# A minibinder against UPF0179 protein Q4P10_01770

The target is UPF0179 protein Q4P10_01770 from Methanomassiliicoccales.

Target sequence: MVLITLVGKEQAQIGNRFYYIGPLTECRDCRLKGVCFNLEPGHKYEIVKLRDTEHDCELISEKVRVVEVAKVPTKALIPKKYAIEGSVITYDDIDCGRLGCKNYEYCHPIGLKKGAKKTVVNNIGKIDCPEFDNLVLVELD

Starting binder: HRRLIMEAFRAFYKEKDIDKLIEYMRKAGMSKKDAEEVAENLFEKAEENPMEGYQLFFHIMKRHIEQNQ

Predicted complex (target, then binder):
Amino acid sequence: MVLITLVGKEQAQIGNRFYYIGPLTECRDCRLKGVCFNLEPGHKYEIVKLRDTEHDCELISEKVRVVEVAKVPTKALIPKKYAIEGSVITYDDIDCGRLGCKNYEYCHPIGLKKGAKKTVVNNIGKIDCPEFDNLVLVELD
Amino acid sequence: HRRLIMEAFRAFYKEKDIDKLIEYMRKAGMSKKDAEEVAENLFEKAEENPMEGYQLFFHIMKRHIEQNQ
């Protein structure tokens, strides 16, 4: 099945990735919401094909373009003891307040909520973390 | 706080001005060290993946606000 959505025209490039956050209340009356809101919130997508259709988006004051996307796994840091490929975990984000950390995105993945059930599809390995020595980078689905 | 966050985003997204981004994030209560590190990380990420960079900006700012409540 082919998934489509709208992205800003300048960002409509094959290979670009983004997280779908979910419906925005500002857009609930927008005529394009059926295309913009057709993805799963909290999941990451990659642009795999561009289509010719463009629209104006009032929220961002820019042109948007229809693109075809594929779901991709989300990278996240989790404790090593839970990083078993094929297992289902209950996600809990890392208790760290370092806003400027190079690994911030993986400790606090966009759109991933505490308590979400996720499958570990790949164990990438240990990373350098100044605060914790028990974390590994995984891909979640 | 919403106006400061949007001005910071404009500096980051439209103007590509790291010094203004840092200034607005500091006005929003972020320490000098955090603002400098966050701004550097944001520009580096946006160069690789612009959409992820923009989403990361709002994600970090949301956590900053939550930490100061």

All structures and effects described here are a model's predictions, unverified by experiment.

## The contact around the target's L99 and Y104

The first variant is R63->K, in binder helix 4. R63 forms a salt bridge with the target's D93, hydrogen-bonds to H108 and the C96 backbone, and rests against L99, Y104 and H108. One would expect the variant to bind about as tightly as the starting design, our template. Lysine touches only Y104, so arginine's polar network seems dispensable.

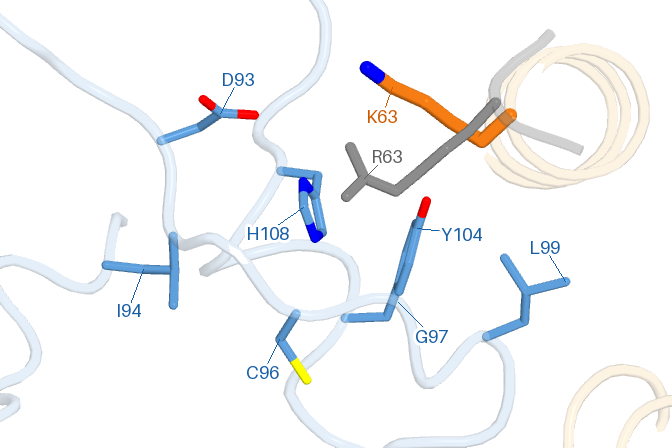
R63->K near the target's D93, Y104 and H108, with the old side chain gray, the new one orange and target residues blue. In every panel, a dashed line is a polar contact in that particular model; the text counts only contacts that most of the models share.

R63->Y replaces the same arginine with an aromatic ring. From what the model says, this likely has little effect on binding. Tyrosine keeps the target's C96, L99, Y104 and H108 as partners, again suggesting that charge is optional. The template stays.

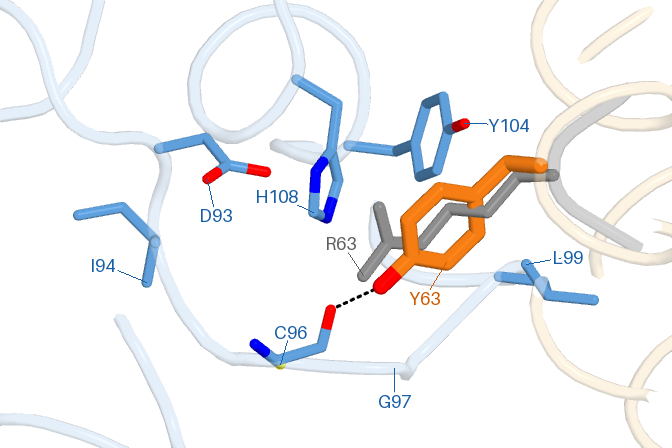
R63->Y beside the target's C96, L99, Y104 and H108.

D34->Y in helix 3 comes with Q67->S in helix 4. Both old residues graze the target's L99, and Q67 also brushes G97. Basically, the pair pushes predicted binding downward and is dropped. The model cannot place this binder reliably, so contacts offer no explanation.

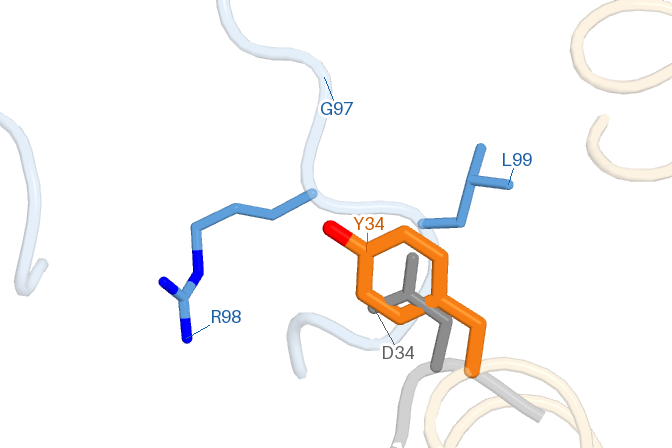
D34->Y near the target's G97, R98 and L99.

## The edges of the interface

H1->N changes the binder's first residue, which has no stable target contact. One would expect this variant to bind more tightly, and it becomes the template. N1 makes no lasting contact either. The binder's K45, M51 and E52 gain contacts with the target's E105, N16 and R17, respectively, but how the mutation causes this is unclear.

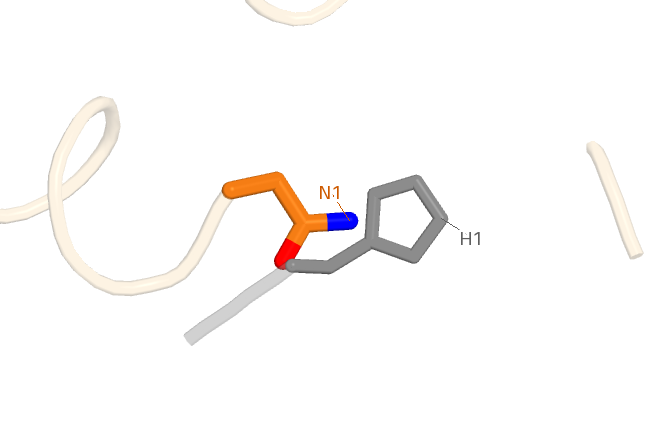
H1->N, with no target residue close enough to draw.

D34->E lengthens an acid that only skims the target's L99 and G100. The model says this likely enhances binding, so it is carried forward. E34 lies against L99 and hydrogen-bonds to its backbone, probably thanks to the extra methylene's reach. The binder's H59 also engages the target's Y104.

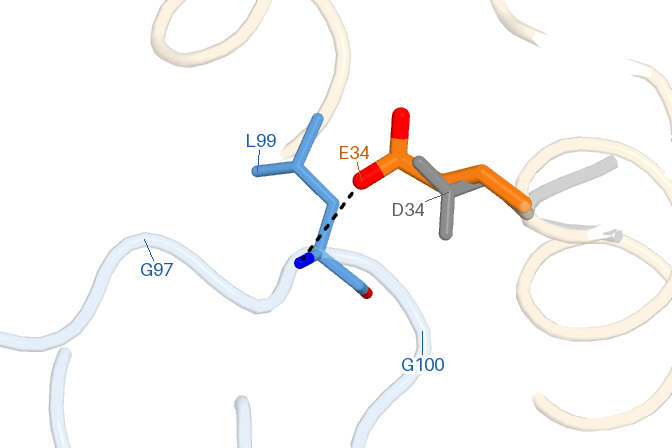
D34->E beside the target's G97, L99 and G100.

R10->K alters a helix 1 residue with no consistent target partner. Predicted binding goes basically nowhere, and the template stays. Lysine preserves the charge and likewise finds no partner.

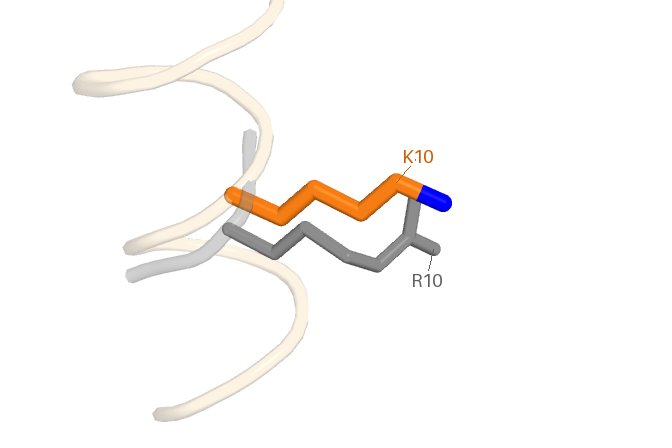
R10->K, with no target residue near enough to show.

Y13->Q, also in helix 1, replaces a ring that brushes the target's E10 and Q11. One would expect about equally tight binding, so Y13 stays. Glutamine still grazes Q11, and the ring probably contributes little.

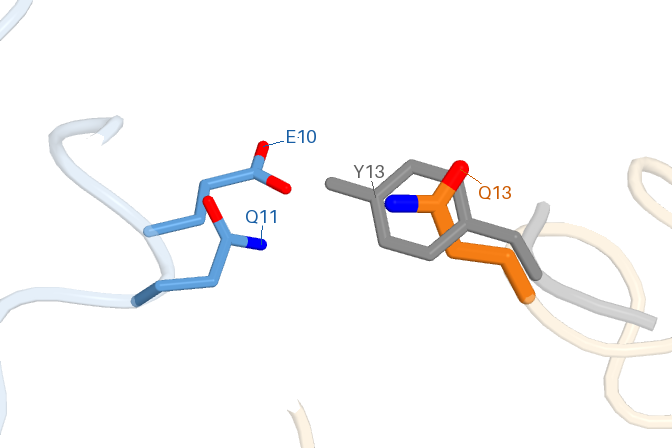
Y13->Q near the target's E10 and Q11.

## Helix 4 and its surroundings

Y13->L accompanies H59->Y. Besides the peripheral tyrosine, this replaces a helix 4 histidine that contacts the target's Y104, H108 and I110, hydrogen-bonding to Y104 and the H108 backbone. According to the model, the pair likely diminishes binding, and it is discarded. L13 has no steady partner, while Y59 reaches the target's P109 but loses the hydrogen bonding to Y104. The larger ring may fit poorly, though neither mutation is tested alone.

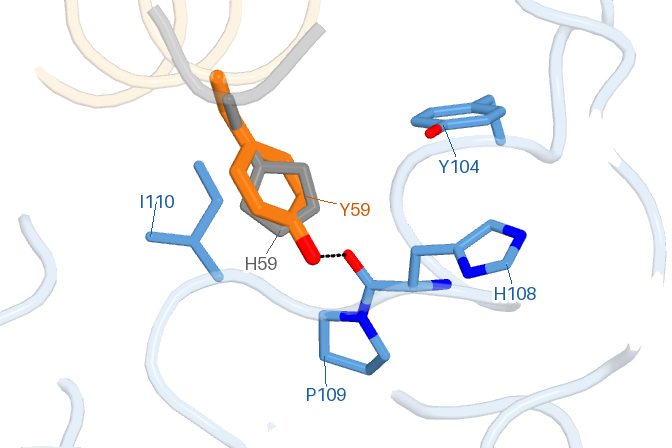
H59->Y among the target's Y104, H108, P109 and I110.

I60->V shortens a side chain nestled against the target's L99 and Y104. Basically, predicted binding holds level, and I60 stays. Valine loses L99 but keeps Y104, which apparently suffices.

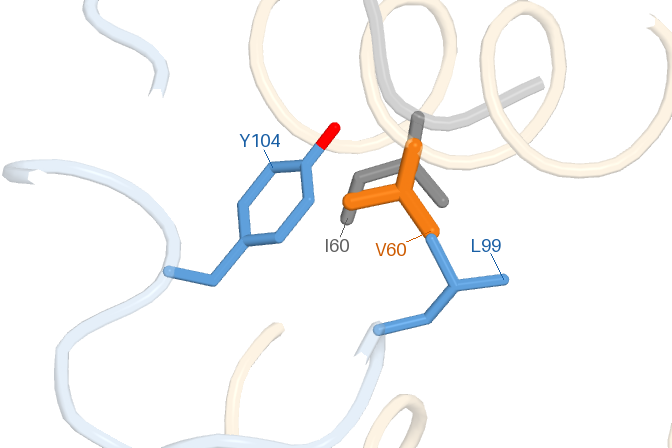
I60->V beside the target's L99 and Y104.

R63->W revisits the arginine that contacts the target's D93, C96, L99, Y104 and H108. One would expect this variant to bind far more weakly, so it is dropped. Tryptophan touches only G97 and L99, and the binder's E34, N41 and H59 lose hydrogen bonds. Since lysine and tyrosine are tolerated, the broad, rigid indole probably disturbs the neighboring fit.

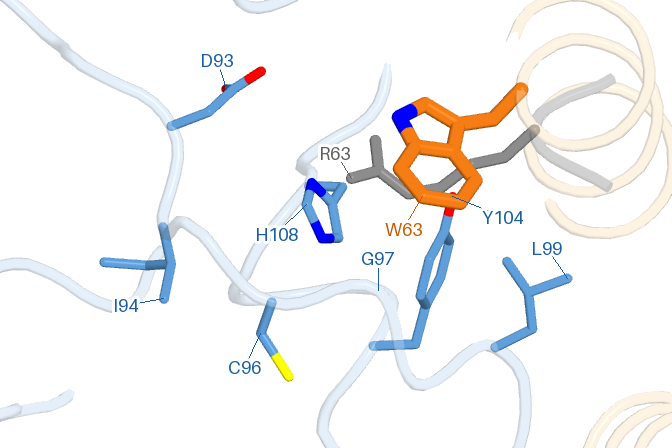
R63->W near the target's G97, L99, Y104 and H108.

Y13->E is paired with L56->A. Y13 skims the target's E10 and Q11, whereas L56, in helix 4, sits against Y104 and E105. The model suggests a large loss of binding, and the template stays. E13 finds no stable partner, A56 merely grazes the target's I110, and the binder's H59 and R63 lose polar contacts. Lost leucine packing is a plausible cause, but the new acid may also contribute.

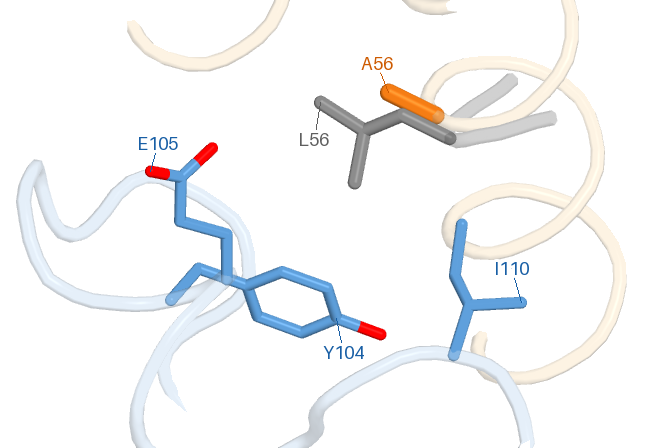
L56->A near the target's Y104, E105 and I110.

M51->S, early in helix 4, removes a side chain lying on the target's V7, Q11 and F18. This moves predicted binding basically nowhere and is not kept. Serine hydrogen-bonds to the target's Q11 and N16, perhaps compensating for lost hydrophobic contact.

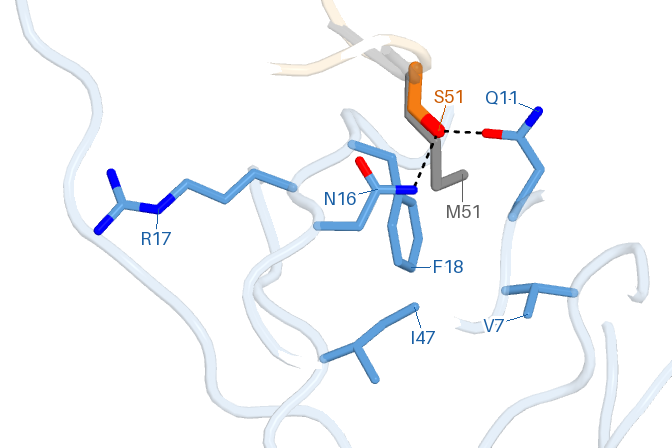
M51->S beside the target's V7, Q11, N16 and F18.

M30->Y changes a binder loop residue that brushes the target's L99. One would expect much weaker binding, so M30 stays. Tyrosine is just as marginal a contact, but the binder's E34 and H59 lose hydrogen bonds to the target's L99 and Y104. The ring may disturb the binder's own packing.

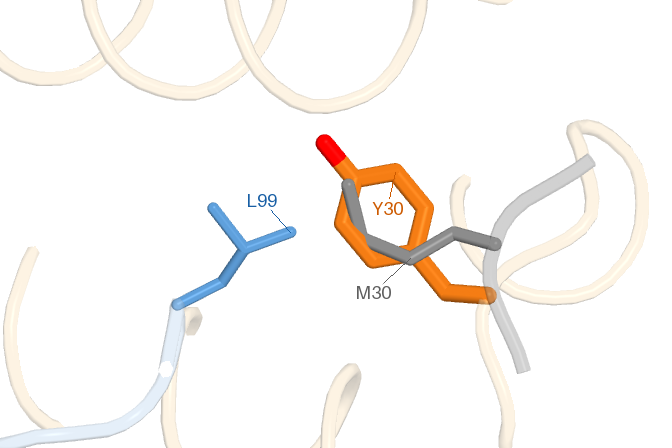
M30->Y near the target's L99.

K20->A comes with R63->A. K20, in helix 2, has no lasting target contact, while R63 spans the target's D93, C96, L99, Y104 and H108. From what the model says, the pair likely enhances binding, and it becomes the template. A20 has no partner, and A63 only grazes L99 and Y104. Helix 1, however, gains contacts: R2 with the target's I21, R3 with L59, and R10 through a salt bridge with E10. The binder may settle differently, or benefit from alanine's helix propensity, but neither mutation can be credited alone.

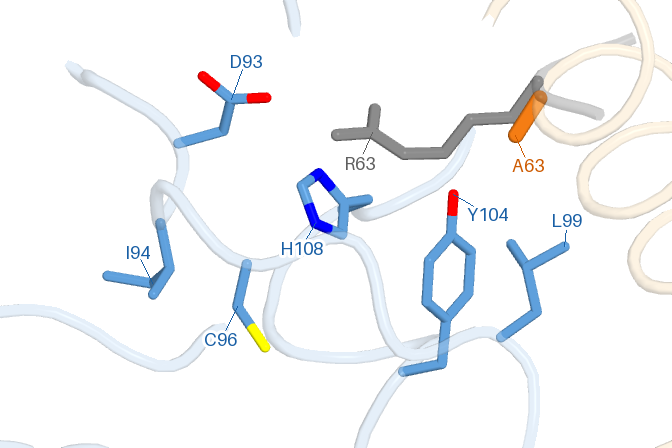
R63->A near the target's D93, L99, Y104 and H108.

M30->Y now joins H64->F in helix 4. M30 skims the target's L99, and H64 leans on it. Basically, the pair pushes predicted binding sharply downward and is discarded. Both rings keep similar contact with L99, but those helix 1 contacts vanish. M30->Y is costly alone on an earlier template, so phenylalanine need not be responsible.

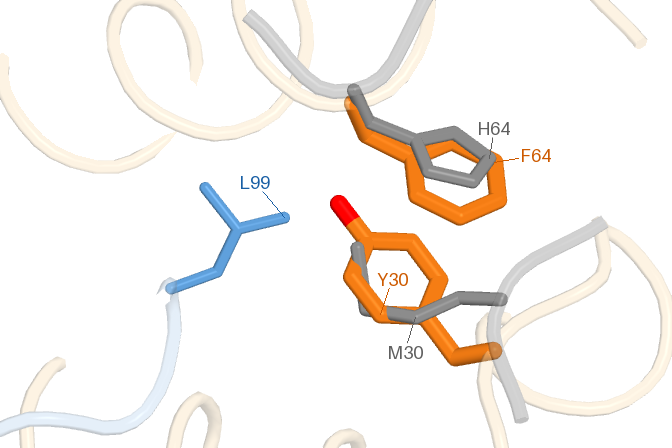
H64->F and M30->Y around the target's L99.

## Contacts near the target's R17, K44 and E105

E37->K and E52->Q remove binder acids. E37, in helix 3, rests on the target's G100, while E52, in helix 4, touches R17 and forms a salt bridge with K44. One would expect this variant to bind more weakly, and it is dropped. K37 keeps G100, and Q52 touches R17 and Y19 but cannot form the salt bridge. That loss may matter, as may the charge reversal at 37.

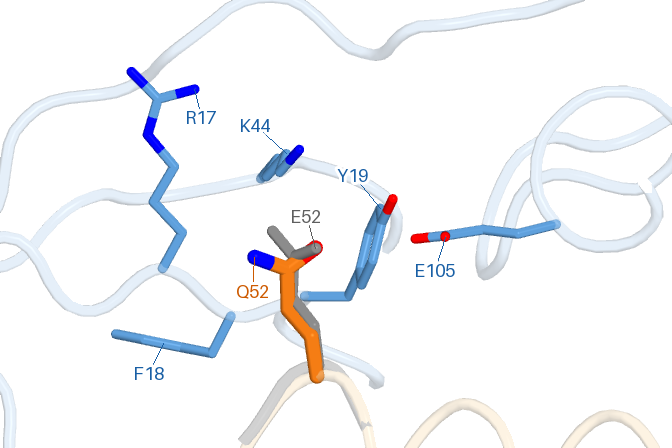
E52->Q near the target's R17, Y19 and K44.

L56->E replaces a leucine that, in this template, lies against the target's E105. The model indicates that this likely diminishes binding, so L56 stays. Glutamate still touches E105, placing like charges together, and the binder's R2, R3 and R10 lose their partners. Together with the alanine variant, this suggests a preference for a sizable nonpolar residue.

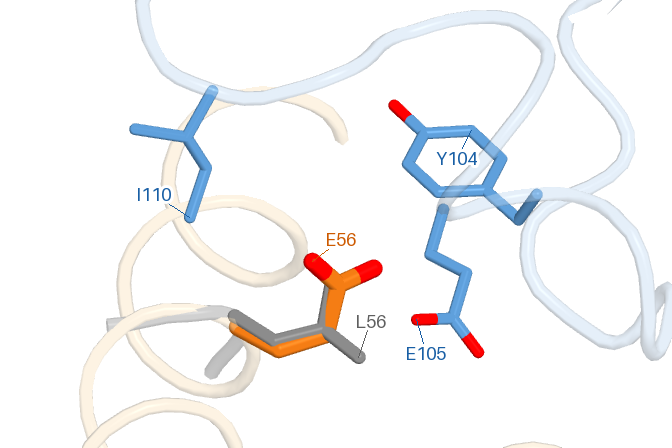
L56->E beside the target's Y104, E105 and I110.

E37->Q accompanies M51->A. E37 touches the target's G100, and M51 covers Q11 and F18. Predicted binding is basically unchanged, and so is the template. Q37 retains G100, while A51 keeps Q11 but loses F18. Neither the acid nor the long methionine appears essential.

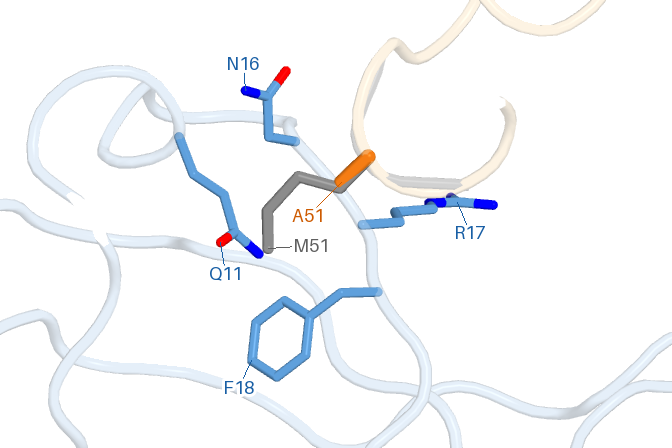
M51->A near the target's Q11, N16, R17 and F18.

## The whole interface

The best design carries H1->N, K20->A, D34->E and R63->A. It is predicted to bind far better than the start, with a confidently modelled interface.

Final binder: NRRLIMEAFRAFYKEKDIDALIEYMRKAGMSKKEAEEVAENLFEKAEENPMEGYQLFFHIMKAHIEQNQ

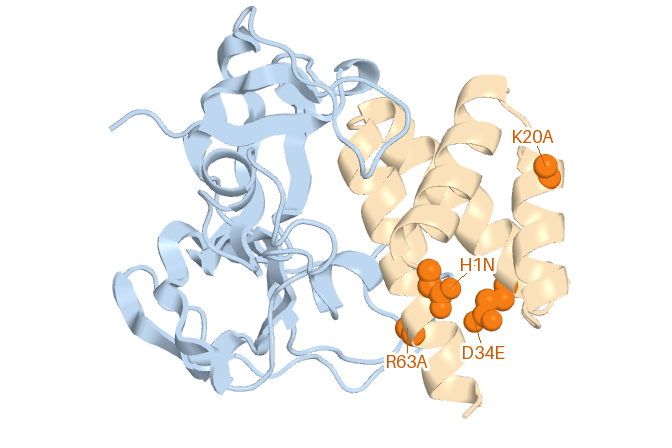
The final complex, with the target pale blue, the binder pale orange and the side chains that differ from the start as orange spheres.

The predictions favor a binder whose helices 3 and 4 cover the target's L99 to I110 stretch. Binder residues E34, V38, I60 and H64 surround L99, with glutamate preferred to aspartate at 34 and valine tolerated at 60. The polar N41, E44 and K45, never varied here, engage the target's K102 and E105.

Along helix 4, the predictions favor leucine at 56 and, on evidence from paired mutations, histidine at 59 against the target's H108 and I110, and an acid at 52 facing K44. The untested Q55 holds the target's F18 and Y19. Positions 51 and 63 accept small side chains, and basic residues in helix 1 add contacts with the target's I21, L59 and E10.

The clearest predicted liabilities are tyrosine at 30, tryptophan at 63 and glutamate at 56. Alanine at 56 and tyrosine at 34 or 59 are also suspect, though each appears only alongside another mutation.